The target is a four-helix bundle protein from Phycisphaerae, and the binder is a 66-residue minibinder.

Target sequence: MAEINSYRDLIAWQKAYALGKHVYALASTLPDAERFGLVASIRRLSYSISSHIAQGYGRGNTQDYIWFLKQARGDIYVLDTQLMFALDFRYLEEQAYRKAKSELDEAERVLAGLIRSIGGKGT

Starting binder sequence: MSKAEKFLEDYDKLVDAYDDWLDENPDGDLSDFEKDYKENGDDDVSPEIAEEFFQEIRAILEHLAQ

The two are predicted to dock like this:
Amino acid sequence: MAEINSYRDLIAWQKAYALGKHVYALASTLPDAERFGLVASIRRLSYSISSHIAQGYGRGNTQDYIWFLKQARGDIYVLDTQLMFALDFRYLEEQAYRKAKSELDEAERVLAGLIRSIGGKGT
Amino acid sequence: MSKAEKFLEDYDKLVDAYDDWLDENPDGDLSDFEKDYKENGDDDVSPEIAEEFFQEIRAILEHLAQ
Repeated sequence: MAEINSYRDLIAWQKAYALGKHVYALASTLPDAERFGLVASIRRLSYSISSHIAQGYGRGNTQDYIWFLKQARGDIYVLDTQLMFALDFRYLEEQAYRKAKSELDEAERVLAGLIRSIGGKGT
Repeated sequence: MSKAEKFLEDYDKLVDAYDDWLDENPDGDLSDFEKDYKENGDDDVSPEIAEEFFQEIRAILEHLAQ
């Protein structure tokens, strides 16, 4: 029985929410010099990805939903870039980066698949 | 292959299959695809993952129809 009664039951939302919790905590390990830079930005992105998925679910039509899902995917790409800066600036060890990157890639792939499946042949 | 990697691989295969099927069946719906997939789908895709895919897409499309 399919019991999806809320946006919280969506796999894409669950992956984005788990990613968000992880990178929010990871942002706290960055230097205090980045408090208003990468830390603030990563924390904001940690919330926004799953929030866009939830917001799209609340719109009640396919075109609006796809638009918000694409916003979430865009935020994933911004987060991906900022994690690479954190690695290259040596704020993150390779192991910590690879774990976050793996979760980010999972969320991105599920989200991209959802966008394709709902948007399909241009409906 | 880890469980997470298997999940993503199977999910991608299902998305690709549905997308391709819709191109060939423009008047079809998810129920039509699910029936076809159970008869003709990829044996390497986990049945549990396929069921999760169908349930999620079905629930979203039903929600959007309201």

The starting design lays two of its helices, the first and the third, against the target. Helix 1 runs along the target's C-terminal helix: F7, L8, Y11 and V15 make packing contacts there, while D12 forms a salt bridge with the target's R109, and D16 and D19 do the same with R116. Helix 3 faces the target's N-terminal stretch and a patch around Y57 to Y65. Its E56 hydrogen-bonds to the backbone of target I11, I60 sits among L10, Y65, L114 and I118, H63 bonds to the backbone of Y57, and L64 rests near N61 and Y65. Everything here is computed, not measured: a structure prediction model supplies the poses, and its confidence in each variant's interface supplies the ranking. Whether any of these proteins binds is unknown.

Round 1 makes the mutation E56Q in helix 3. Predicted binding is greatly improved, and Q56 enters the parent. E56 bonds to the backbone of target I11 and touches I4, L10 and I11. Q56 keeps the I11 bond, adds one to the backbone of D9, and gives up I4. Losing a negative charge beside acidic D9 probably helps. Elsewhere, Y11 gains a bond to the backbone of L114.

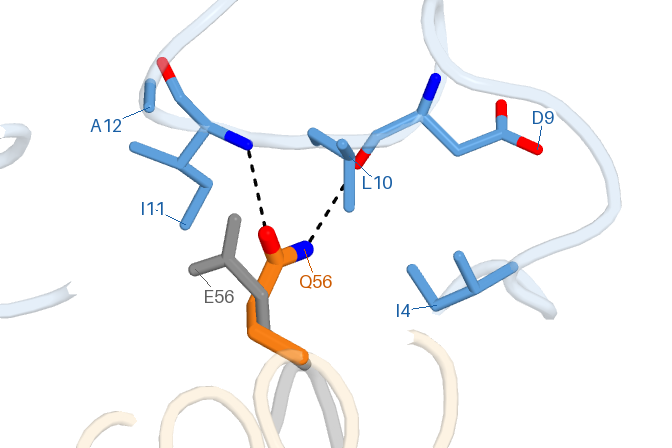
Close-up of E56Q, with the old side chain in gray, the new one in orange and target residues I4, D9, L10, I11 and A12 in blue. Here and below, any dashes link polar atoms that lie close in one sampled model; some don't hold up in repeat predictions, and the text doesn't count them.

Round 2 combines D19E in helix 1 with L64I in helix 3. The pair ranks better than the parent, and both are carried forward. E19 keeps the salt bridge with target R116 and also reaches K121, a second basic residue, which a longer acidic side chain plausibly suits. I64 still packs against N61, T62 and Y65 but leaves G60. The two changes arrive together, so neither can be credited alone.

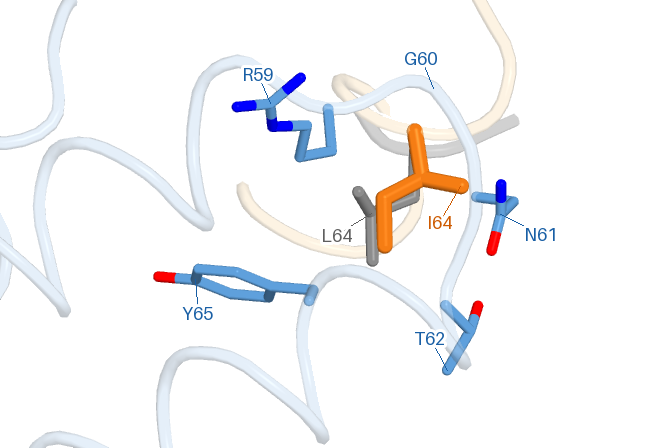
Close-up of L64I near target residues R59, G60, N61, T62 and Y65.

Round 3 pairs Q55F with H63W, both in helix 3. The predicted effect is negative, and the parent stands. F55 touches target M1 just as Q55 does. W63 still packs on Y57 and adds G58, but the hydrogen bond from H63 to the Y57 backbone is gone. That lost bond may contribute, although the pairing leaves the share of each mutation open.

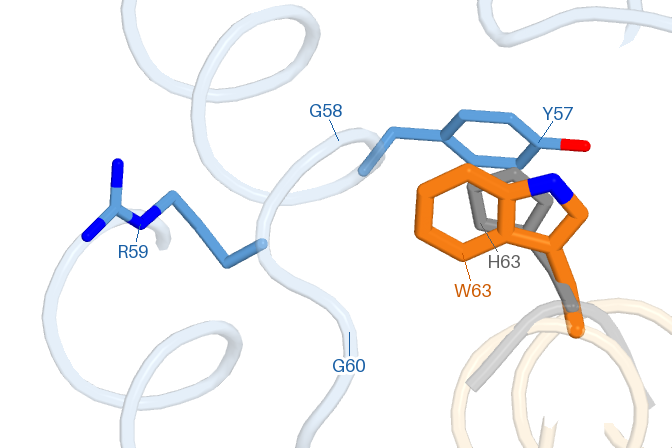
Close-up of H63W near target residues Y57, G58, R59 and G60.

Round 4 returns to position 56 with Q56N. This one is predicted to be strongly deleterious, and Q56 stays. Asparagine carries the same amide group on a shorter side chain. It keeps the bond to the backbone of target I11 and regains contact with I4, yet loses the bond to the backbone of D9. The shorter reach is a likely reason, since the amide itself is unchanged.

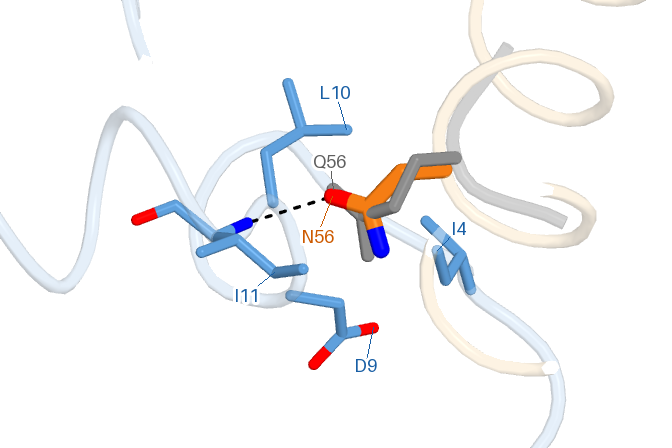
Close-up of Q56N near target residues I4, D9, L10 and I11.

Round 5 makes a single change in helix 1, D12E. It is predicted to be beneficial, and E12 joins the parent. D12 already forms a salt bridge with target R109; E12 preserves it and also packs along the arginine. The charge is the same in both, so the gain probably comes from the extra length, which lets the side chain lie against its partner.

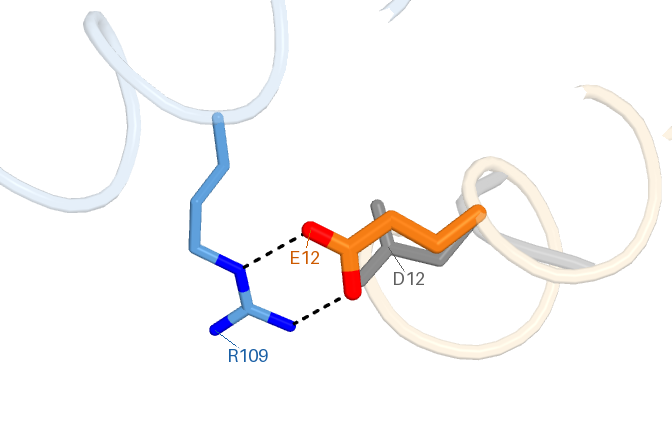
Close-up of D12E near target residue R109.

Round 6 joins E12K in helix 1 to I64H in helix 3. The double mutant ranks far worse and is set aside. In the parent, E12 pairs with target R109 and I64 packs on Y65; in the variant, neither new side chain is placed with confidence, so there are no new contacts to read. Lysine would put a positive charge near a positive arginine, a plausible problem, but the blame cannot be divided between the two.

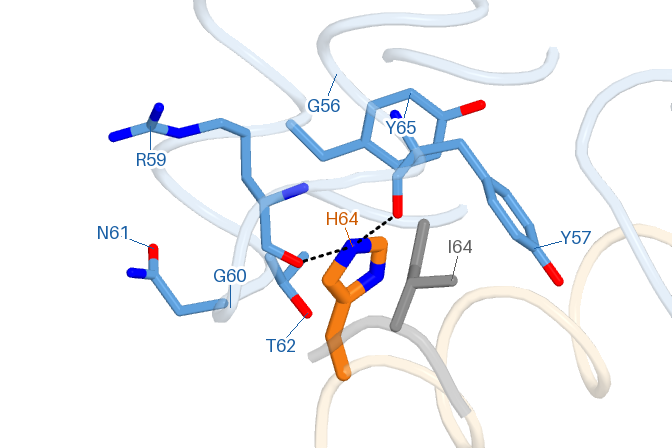
Close-up of I64H near target residues G56, Y57, R59, G60, N61, T62 and Y65.

Round 7 is E52W, in helix 3. Predicted binding is reduced, so E52 remains. Both the glutamate and the tryptophan touch target I11, and no other contact is seen to change. The contacts therefore do not explain the drop; the sheer size of the indole ring is one possible cause.

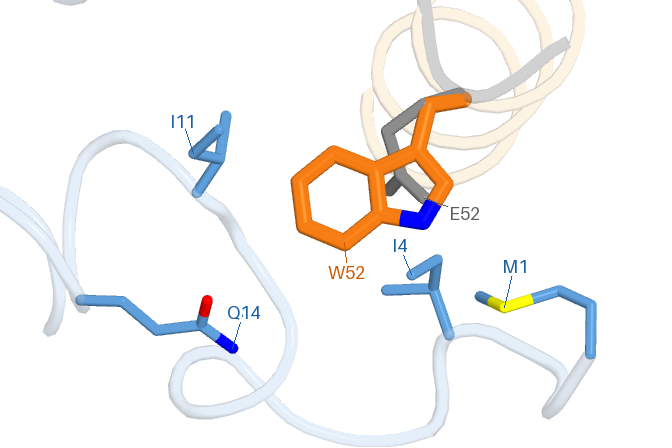
Close-up of E52W near target residues M1, I4, I11 and Q14.

Round 8 places a charge in the middle of helix 3 with I57K. The result ranks far worse, and I57 is kept. In the parent, I57 packs against target S117 and I118. The lysine has no reliably modelled position, so its contacts are unknown. A charged side chain is a poor match for greasy I118, which is the likeliest reason.

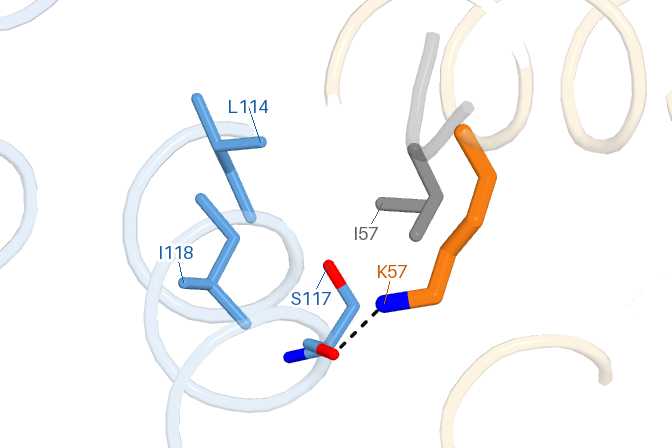
Close-up of I57K near target residues L114, S117 and I118.

Round 9 goes back to position 52, this time with E52L. The mutation is predicted to be neutral, and the parent does not change. Leucine touches target I11, as glutamate does. Away from the site, the salt bridge between the binder's D23 and target K121 disappears from the model. Any benefit of a nonpolar neighbor for I11 may be offset by that loss, though the contacts cannot settle it.

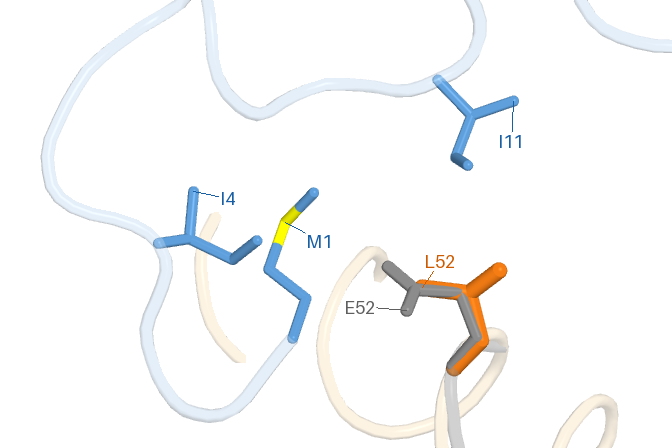
Close-up of E52L near target residues M1, I4 and I11.

Round 10 makes Y18N in helix 1. Predicted binding is essentially unchanged, and Y18 stays. The tyrosine packs against target S117, whereas the smaller asparagine makes only marginal contact with it. Losing an aromatic ring at so little cost suggests that this contact contributes little to the prediction.

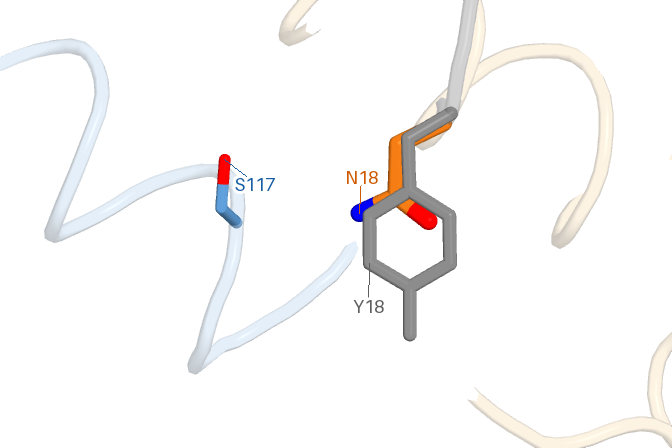
Close-up of Y18N near target residue S117.

Round 11 swaps one nonpolar residue for another in helix 3, I60F. The predicted effect is strongly negative, and I60 is retained. Both side chains touch the same target residues: L10, Y57, Y65, L114 and I118. The contact list therefore offers no explanation. The pocket is nonpolar and suits either residue in polarity, so the bulk of the ring is the more likely difficulty.

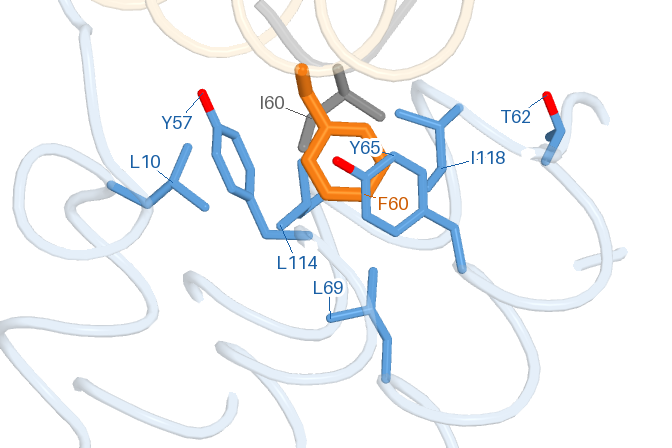
Close-up of I60F near target residues L10, Y57, T62, Y65, L69, L114 and I118.

Round 12 adds a single hydroxyl group in helix 3 with F53Y. The variant ranks better, and Y53 becomes part of the parent. F53 packs on target S117; Y53 does the same and also hydrogen-bonds to it. A polar group facing a serine is a natural match and probably accounts for the gain. The binder's E51 and Q55 also come into contact with target M1.

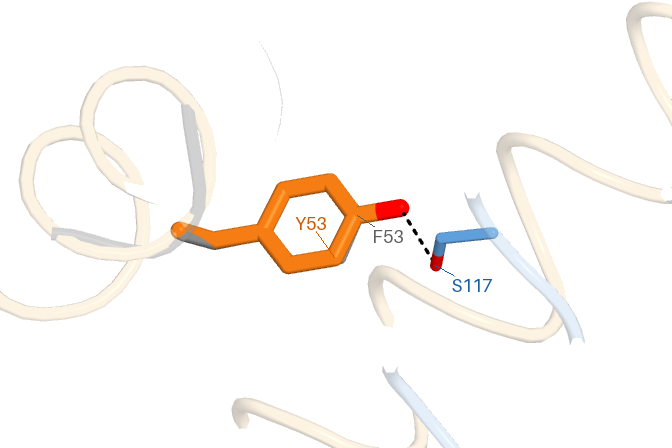
Close-up of F53Y near target residue S117.

Round 13 puts an acid back at position 56 with Q56D. It ranks worse than the parent, and Q56 holds. D56 bonds to the backbones of target I11 and A12 but not D9, and elsewhere Y11 loses its bond to the L114 backbone. The side chain is both shorter than glutamine and negatively charged near D9, and either could hurt.

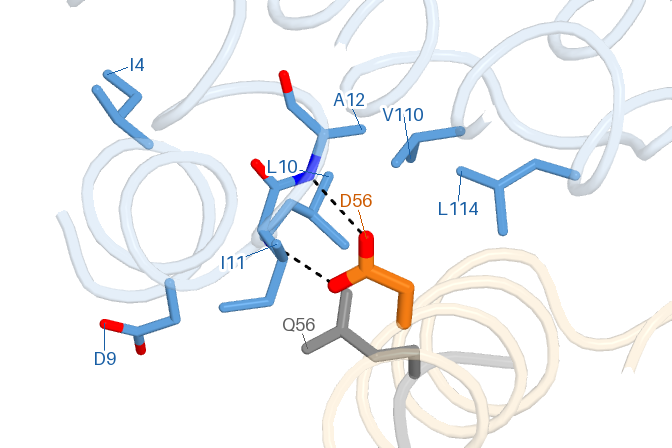
Close-up of Q56D near target residues I4, D9, L10, I11, A12, V110 and L114.

Round 14 combines L8V in helix 1 with Q56N in helix 3. Predicted binding is much reduced, and the parent is unaltered. V8 still packs on target E106 and R109, as L8 does. N56 again bonds to the backbone of I11 and not to that of D9. Q56N is strongly unfavorable by itself, so it may explain the whole result, leaving the effect of L8V unknown.

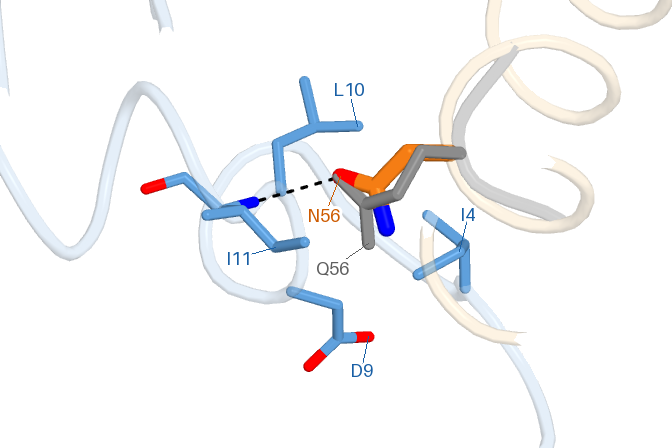
Close-up of Q56N near target residues I4, D9, L10 and I11.

Round 15 is I57M in helix 3. It is predicted to be deleterious, and isoleucine stays. M57 still packs on target S117 and I118, but the binder's neighboring L61 no longer touches I118. Methionine is nonpolar too, so polarity is not the issue here; its longer, more flexible chain may fill the space less well.

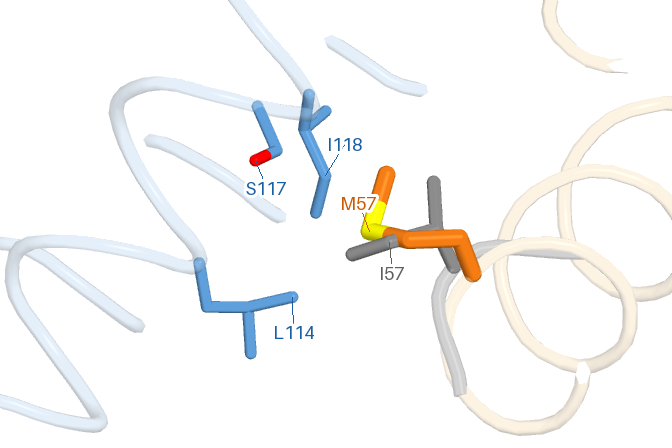
Close-up of I57M near target residues L114, S117 and I118.

Round 16 pairs L8E in helix 1 with H63F in helix 3. The combination ranks far worse and is dropped. E8 gains a salt bridge with target R109 but sits close to E106, which has the same charge, and E12 shifts its own salt bridge from R109 to R116. F63 packs on Y57 without the backbone bond that H63 makes. Either change could be harmful, and the round does not separate them.

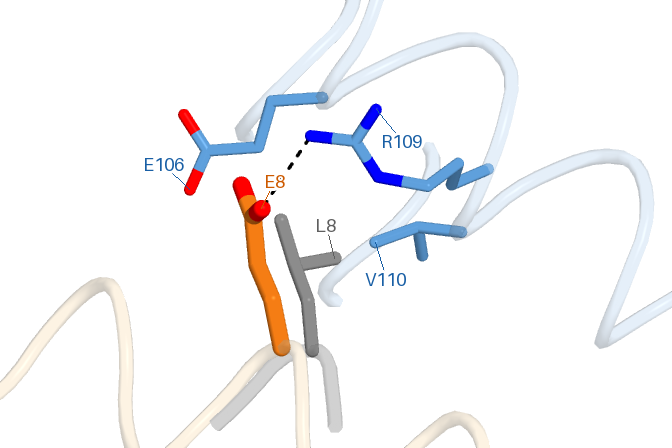
Close-up of L8E near target residues E106, R109 and V110.

Round 17 joins E51Q and Q55N, both in helix 3. The pair is predicted to be neutral, so neither is adopted. Q51 touches target M1 just as E51 does, while N55 exchanges contact with M1 for a hydrogen bond to the backbone of A2. One modest contact replaces another, which fits the flat result.

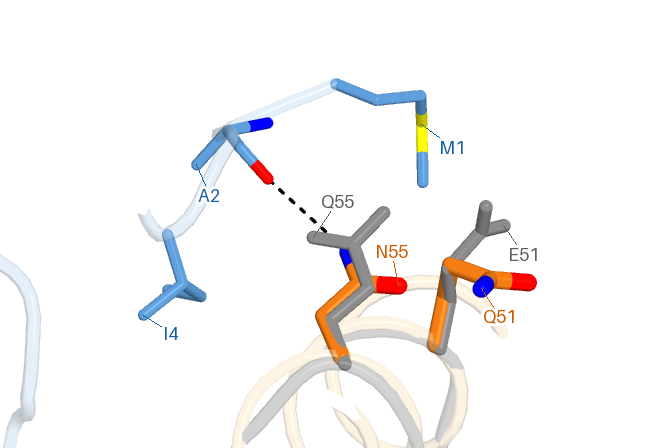
Close-up of Q55N and E51Q near target residues M1, A2 and I4.

The best-ranked design is therefore the parent left by round 12, which differs from the start by D12E, D19E, F53Y, E56Q and L64I. It ranks far better than the starting design, and its interface is modelled with confidence.

Best-ranked binder sequence: MSKAEKFLEDYEKLVDAYEDWLDENPDGDLSDFEKDYKENGDDDVSPEIAEEYFQQIRAILEHIAQ

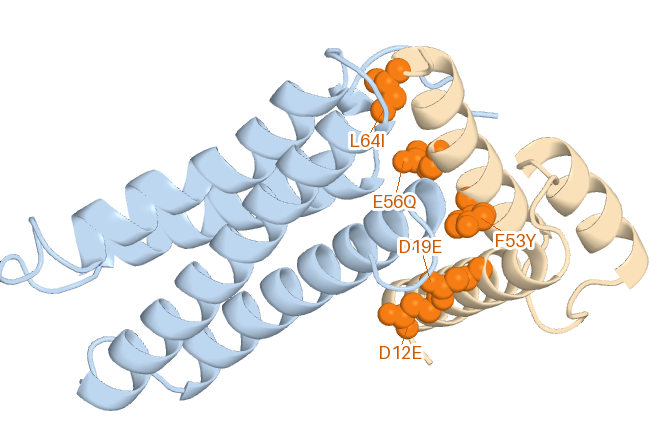
The whole complex, with the target in pale blue, the binder in pale orange and the side chains that differ from the start as orange spheres.

For this target, the predictions favor a binder with an acidic helix 1 and a largely nonpolar helix 3 that carries a few well-placed polar groups. Along helix 1, acids at 12, 16 and 19 face the target's basic R109, R116 and K121. Glutamate is favored over aspartate at 12, and perhaps at 19, where the evidence comes from a paired change. Lysine at 12 is best avoided, although it was tried only alongside I64H. Position 8 contacts both E106 and R109, and keeping leucine there is the cautious choice.

On helix 3, position 56 is the most exacting. Glutamine, neutral and long enough to bond to the backbones of both D9 and I11, ranks above glutamate, aspartate and asparagine. Positions 57 and 60 favor isoleucine: lysine and methionine do worse at 57, and phenylalanine does much worse at 60 despite matching contacts. Tyrosine suits 53, where it can bond to S117. Histidine at 63 keeps a bond to the Y57 backbone that both aromatic replacements lose, though each came with a second mutation. Isoleucine at 64 belongs to a favorable pair, so its own share is uncertain.

The edges are more forgiving. Asparagine is tolerated at 18, leucine at 52, and the joint change to glutamine at 51 and asparagine at 55 costs nothing in the prediction. Tryptophan at 52 does rank worse, so even there, large side chains call for caution.